# Side-chain edits in a nanobody directed at a FliL family protein

The target is a flagellar basal body-associated FliL family protein from Nocardioides.

Target sequence: MLVLDPVQINLEGGHYLRIGIALQMTNNVAHAPDGSKALDATIDLFSGLDMADLGKAKERHHLKEELLEHLEHEYHGDVMGVYFTEFVTQ

Starting nanobody, numbered sequentially along its chain: QVKLEESGGGSVQAGGSLRLSCAASGHDFPNAIMGWFRQVPGKEREGVARITASKGMKWYADSVRDRFTISQDNAKNTVYLQMNSLKLEDTAIYYCTLFLANTARGGASILVWGQGTQVTVSS

Backbone model:
Amino acid sequence: MLVLDPVQINLEGGHYLRIGIALQMTNNVAHAPDGSKALDATIDLFSGLDMADLGKAKERHHLKEELLEHLEHEYHGDVMGVYFTEFVTQ
Amino acid sequence: QVKLEESGGGSVQAGGSLRLSCAASGHDFPNAIMGWFRQVPGKEREGVARITASKGMKWYADSVRDRFTISQDNAKNTVYLQMNSLKLEDTAIYYCTLFLANTARGGASILVWGQGTQVTVSS
């Protein structure tokens, strides 16, 4: 499990999201990859979203699925899961 | 200045389909996020769908998921919204949007709106 440092993201309406993610790697990975691509994708996906939508569990689930699908491609199949370690809106 | 031009709105019977287009003109913007909001007169605007231009990640409002598909043509700086299985409640003014988050933390974000295009669904 590769745990990445949390980031703060600008949301719609001047609100903020503090989000931390962890990547579940496949058993074939000998060394943890660089997490910068995953953080960049996370910032892109969540930037400008409505804070009210992020409060809904089903919306967070759909966003997590979209992030995972992208990271599976970006890391050439070496990432098999994404987990939110922090998720705080303000 | 970024300008957004929508097209493809119109009238259709329930169950039908429409395809909206939005062309962006201006300078390239890394990490641009393009999408669609809609507004029924007398109600607040609601987000419909968006796509991250550089990465192709998509989001859909729950009310349109599985019926609407957002896509992009990077060569034309254009975003499309394919609207299938249209319902009466999809009747609204649809606005194209472009969001630019400041890449530095704490900086200002930029949100650009198109002029809007009417979509009317009748039974």

Every statement about binding rests on a prediction, and structures and outcomes alike are computed rather than measured.

(1) The edit G56L, in CDR2, reduces predicted binding, and the starting design remains the incumbent. G56 only grazes target E66, and with leucine the nanobody cannot be placed reliably. The loop may need glycine's small size or backbone freedom.

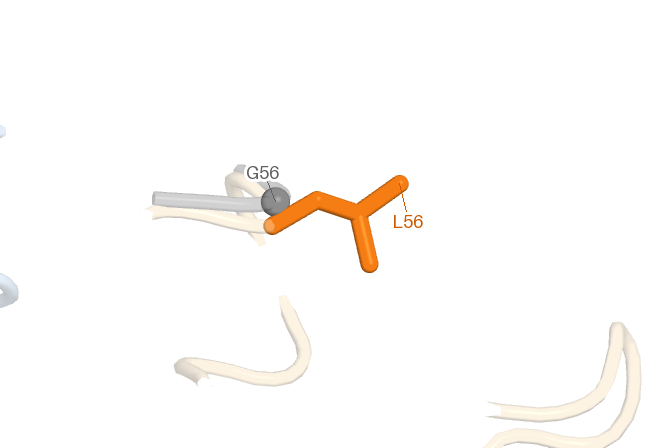
G56L, with the old residue gray and the new one orange; target residues, blue in close-ups, are too distant to be drawn here. The close-ups each come from a single predicted structure, whose polar contacts are dashed; a bond that most other predictions lack is treated as absent in the text.

(2) With R50F in CDR2, the nanobody is predicted to bind far more weakly. R50 hydrogen-bonds to the backbone of target D44, L45 and S47 and rests against L49. Phenylalanine cannot donate these bonds, which probably explains why the variant has no dependable pose.

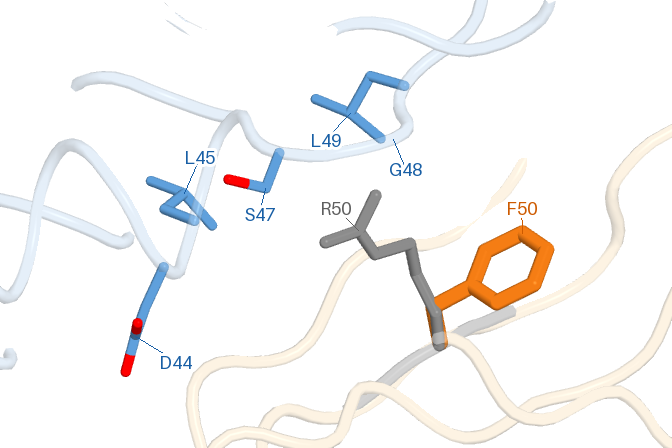
R50F, laid onto the incumbent's pose, with target D44, L45, S47 and L49.

(3) R105P, in CDR3, improves predicted binding and is carried forward. Neither arginine nor proline keeps a steady hold on the target, so the contacts do not explain the gain.

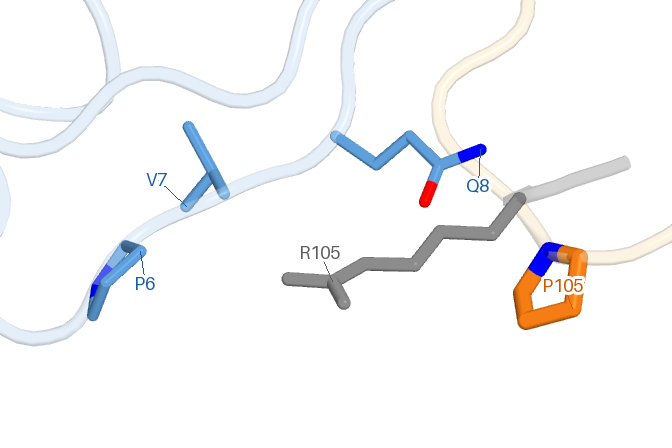
R105P with target P6, V7 and Q8.

(4) The CDR3 variant L111R is predicted to bind more tightly and becomes the incumbent. Leucine has no lasting contact, whereas arginine forms a salt bridge with target E12 and a hydrogen bond to the backbone of G48. These added polar links are the likely benefit. Elsewhere, binder T52 gains a hydrogen bond to target D44, while binder K55 loses its salt bridge to that aspartate.

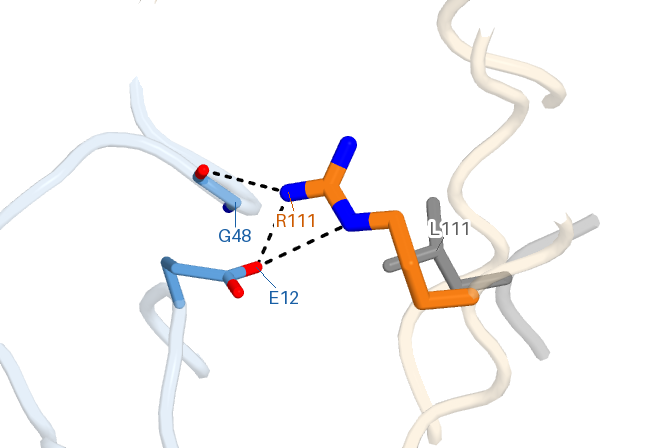
L111R with target E12 and G48.

(5) F99Y/N102Q, both in CDR3, leaves predicted binding essentially unchanged and is not kept. Either ring at 99 lies against target S47 and G48, and either amide at 102 just brushes N10. Target D44 regains its salt bridge with binder K55 but loses hydrogen bonds from binder T52 and S54, and binder W59 loses contact with target D53.

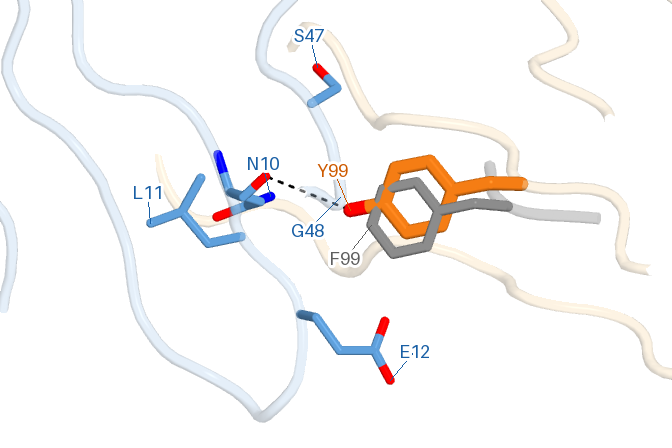
F99Y with target N10, E12, S47 and G48.

(6) After K55H in CDR2, predicted binding is about the same, so lysine stays. Histidine preserves the packing against target D40, A41, D44 and H70, and trades the D40 salt bridge for hydrogen bonds to both aspartates. This appears to be a fair exchange, although binder W59 again parts from target D53.

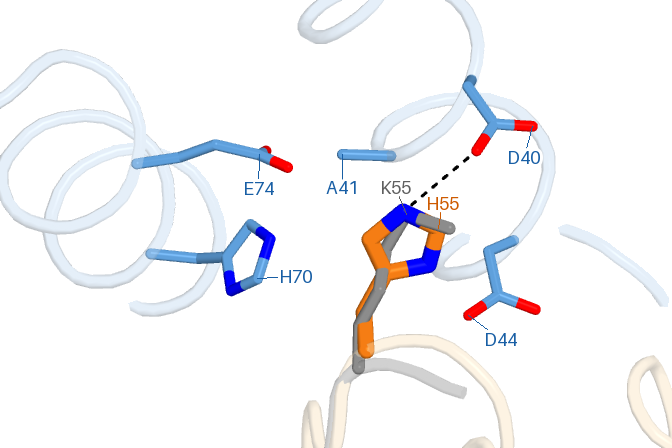
K55H with target D40, A41, D44 and H70.

(7) G107R, in CDR3, makes no appreciable difference to predicted binding and is set aside. Glycine has a marginal contact with target N10, and arginine finds no stable partner. Added positive charge seems to offer little by itself.

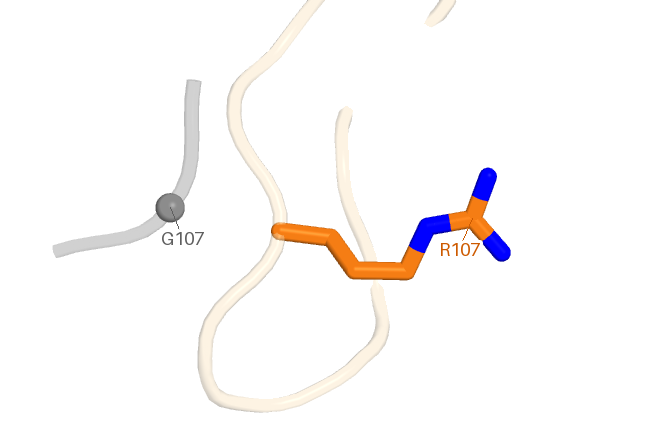
G107R, with no target residue near enough to be drawn.

(8) The CDR2 edit T52R sharply reduces predicted binding. Threonine sits against target D44 and hydrogen-bonds to it, while the arginine variant yields no reliable complex. Although its charge complements the aspartate, arginine is probably too large for this space.

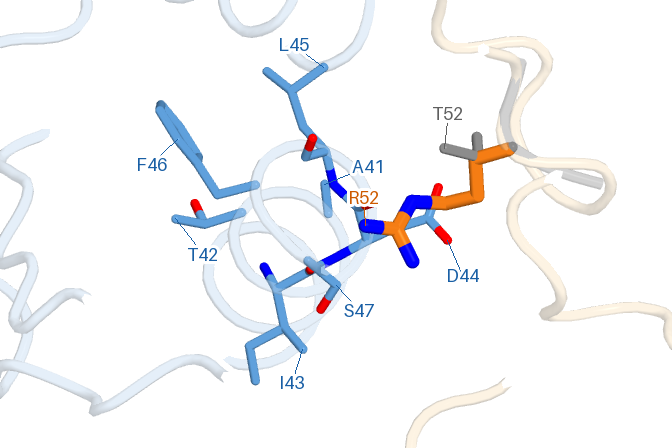
T52R, laid onto the incumbent's pose, with target A41 through S47.

(9) With N102F in CDR3, predicted binding is effectively unchanged, and the incumbent stands. Like asparagine, phenylalanine only skims target N10, so the ring apparently finds no useful surface to cover.

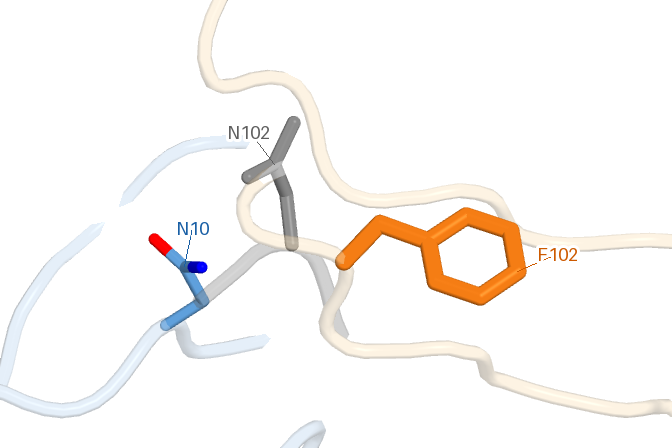
N102F with target N10.

(10) N31R/F99L, spanning CDR1 and CDR3, improves predicted binding, and both edits are carried forward. N31 has no persistent contact, but R31 forms salt bridges with target D40 and D44. L99 retains little of phenylalanine's packing against target S47 and G48. Binder K55 recovers its bridge to target D44, binder T103 settles against target I43, and the backbone of binder A104 hydrogen-bonds to target N10. In exchange, binder I33 loosens from target S47, and binder T52 and S54 lose their hydrogen bonds to target D44. The new charge pairing is a plausible cause, but neither edit is tested alone.

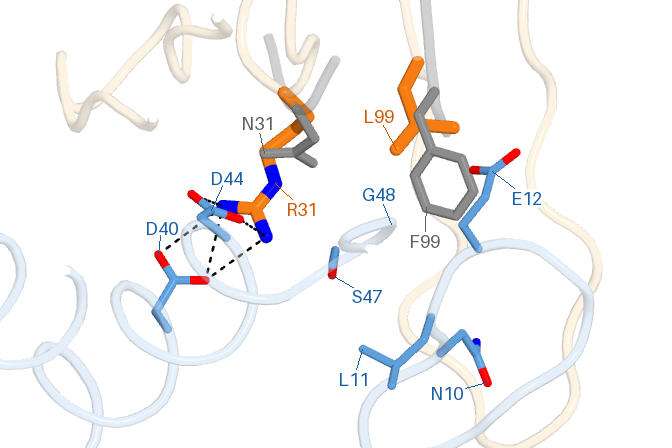
N31R/F99L with target D40, D44, S47 and G48.

(11) A101V, in CDR3, leaves predicted binding much as it was and is not adopted. Valine presses against target S47, which alanine scarcely reaches, and binder K55 gains a backbone hydrogen bond with target H70. Two losses may offset this: binder T103 leaves target I43, and binder G106 loses its backbone hydrogen bond to target N10.

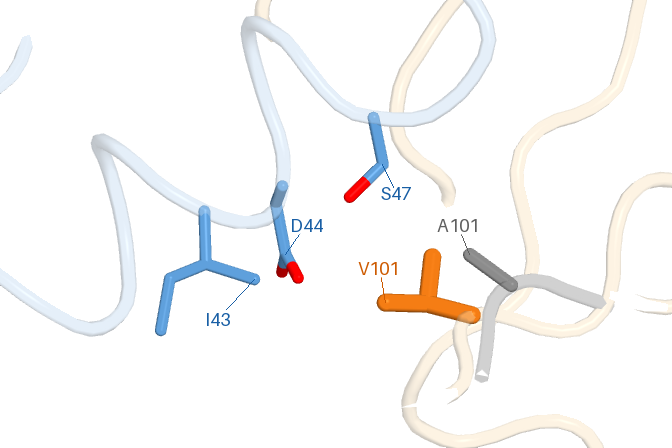
A101V with target I43, D44 and S47.

(12) The CDR2 variant T52S is predicted to bind more weakly. Serine hydrogen-bonds to target D44 in place of threonine's packing, and the bond from binder G106 to target N10 disappears. Taken with T52R, this suggests a close fit that threonine's methyl group helps to fill.

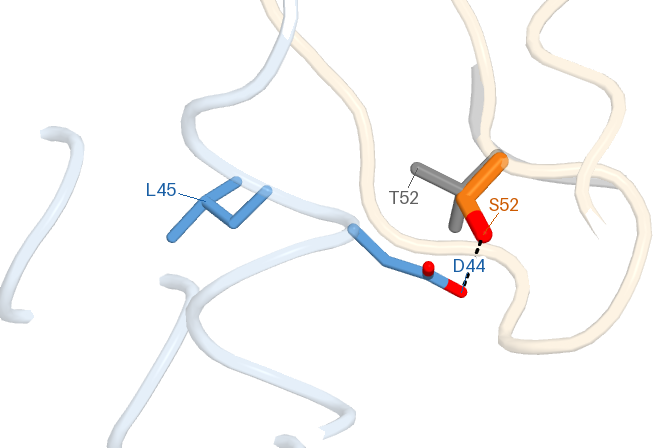
T52S with target D44 and L45.

(13) S54F, also in CDR2, reduces predicted binding. Serine lightly touches target D44, and phenylalanine makes no consistent contact. So small a loss hardly explains the result, though a bulky nonpolar ring may be ill suited to this acidic neighbourhood.

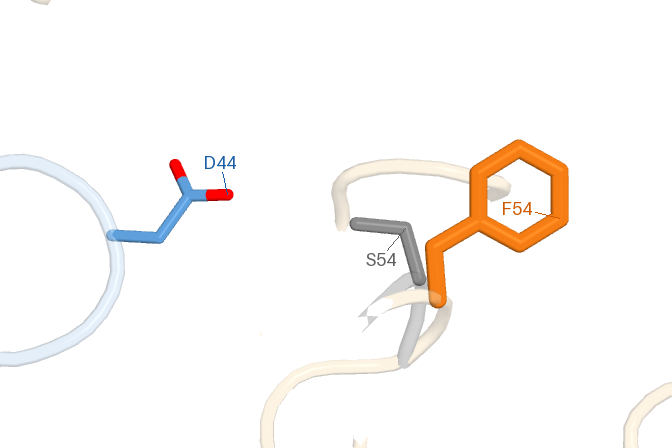
S54F with target D44.

(14) With P105V in CDR3, predicted binding stays about level, and proline is retained. Valine fits against target Q8, where proline only grazes Q8 and N10, but binder G107 loses its backbone hydrogen bond to target N10. Since valine serves about as well, the earlier gain from R105P may owe more to removing arginine than to proline's rigidity.

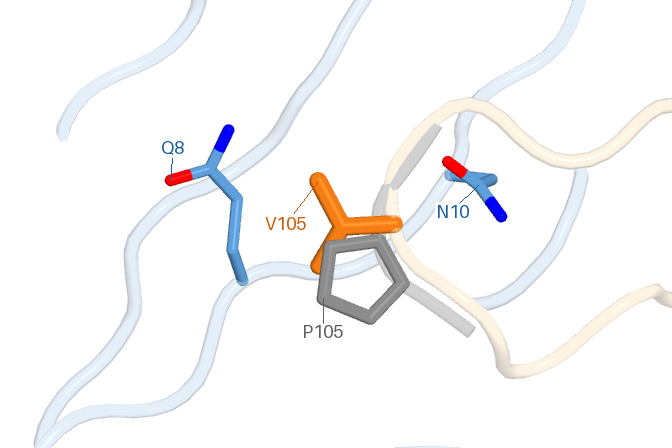
P105V with target Q8 and N10.

(15) The CDR2 variant K55N is predicted to bind much more weakly. Lysine lies along target D40, A41, D44 and H70 and forms salt bridges with both aspartates. Asparagine manages only a hydrogen bond to D44 and contact with H70. Binder R50 gains a bond to the backbone of target D44, while binder G106 loses its bond to target N10. Given that histidine is tolerated in an earlier incumbent, lost reach and packing may matter as well as lost charge.

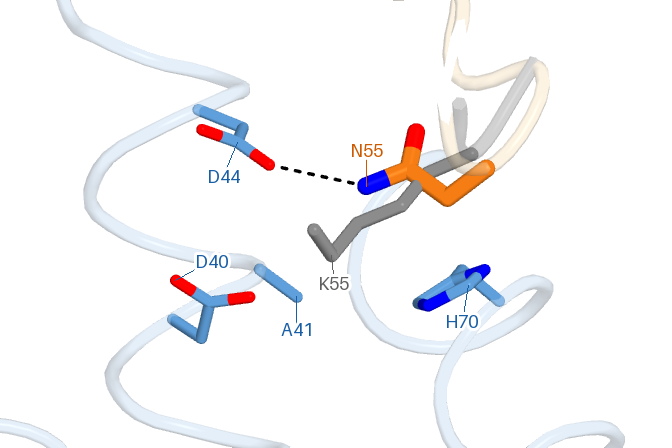
K55N with target D40, A41, D44 and H70.

(16) R50Y, in CDR2, greatly reduces predicted binding. In the incumbent, arginine hydrogen-bonds to the backbone of target L45 and S47 and leans on L49; with tyrosine, no trustworthy pose emerges. As with phenylalanine, a rigid ring seems unable to replace arginine's several donors, even when it carries a hydroxyl.

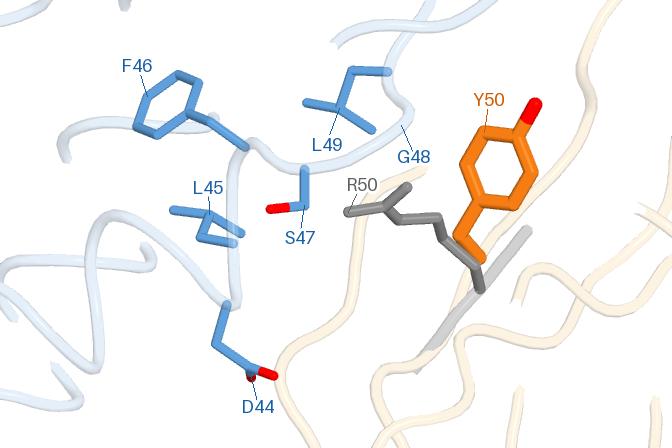
R50Y with target D44 through L49.

(17) I33V/K55Y, in CDR1 and CDR2, reduces predicted binding, and neither edit is kept. Valine loses isoleucine's faint contacts with target D44 and S47. Tyrosine preserves lysine's packing but replaces both salt bridges with a hydrogen bond to target D40, while binder T52 gains one to target D44. The missing charge could be responsible, but the two edits' effects cannot be separated.

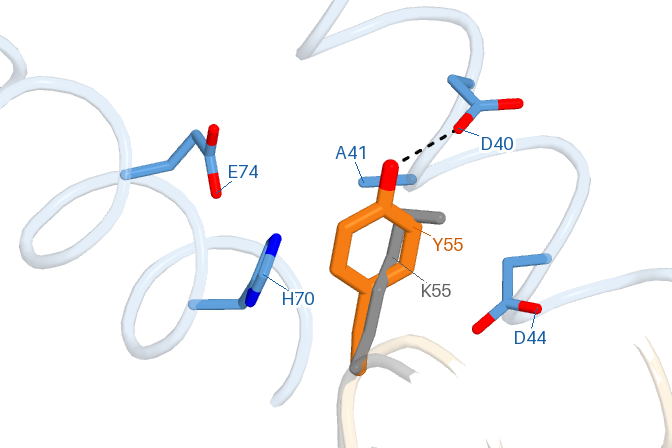
K55Y with target D40, A41, D44 and H70.

The best design overall is variant 10, which carries N31R/F99L/R105P/L111R. It is predicted to bind far more tightly than the starting nanobody, and its interface is modelled with confidence.

Final sequence: QVKLEESGGGSVQAGGSLRLSCAASGHDFPRAIMGWFRQVPGKEREGVARITASKGMKWYADSVRDRFTISQDNAKNTVYLQMNSLKLEDTAIYYCTLLLANTAPGGASIRVWGQGTQVTVSS

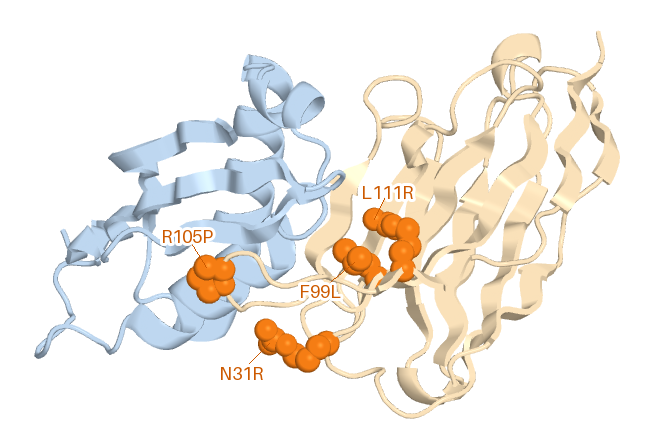
The final complex, with the target pale blue, the binder pale orange and the side chains that differ from the start as orange spheres.

For this target, the predictions favor positive side chains placed where they can reach acidic partners: binder R31 and K55 at target D40 and D44, and binder R111 at target E12. Position 55 appears to need enough reach to engage both aspartates while packing against target A41 and H70. Arginine is favored at 50, where it bonds to the target backbone, along with compact threonine at 52, serine at 54 and glycine at 56.

Several unedited residues also carry the modelled interface, though their requirements are untested. Binder M57 and W59 supply nonpolar bulk against target L45, L49 and L63, and framework R65 pairs with target E59. CDR3 holds target N10 through the backbone of residues 102, 104, 106 and 107, which may explain why new side chains at 102 and 107 change little. At binder position 105, proline or valine is preferred to arginine.

The predictions argue against aromatic rings at 50, a much larger or a smaller residue at 52, bulky nonpolar groups at 54 and 56, and a short neutral side chain at 55.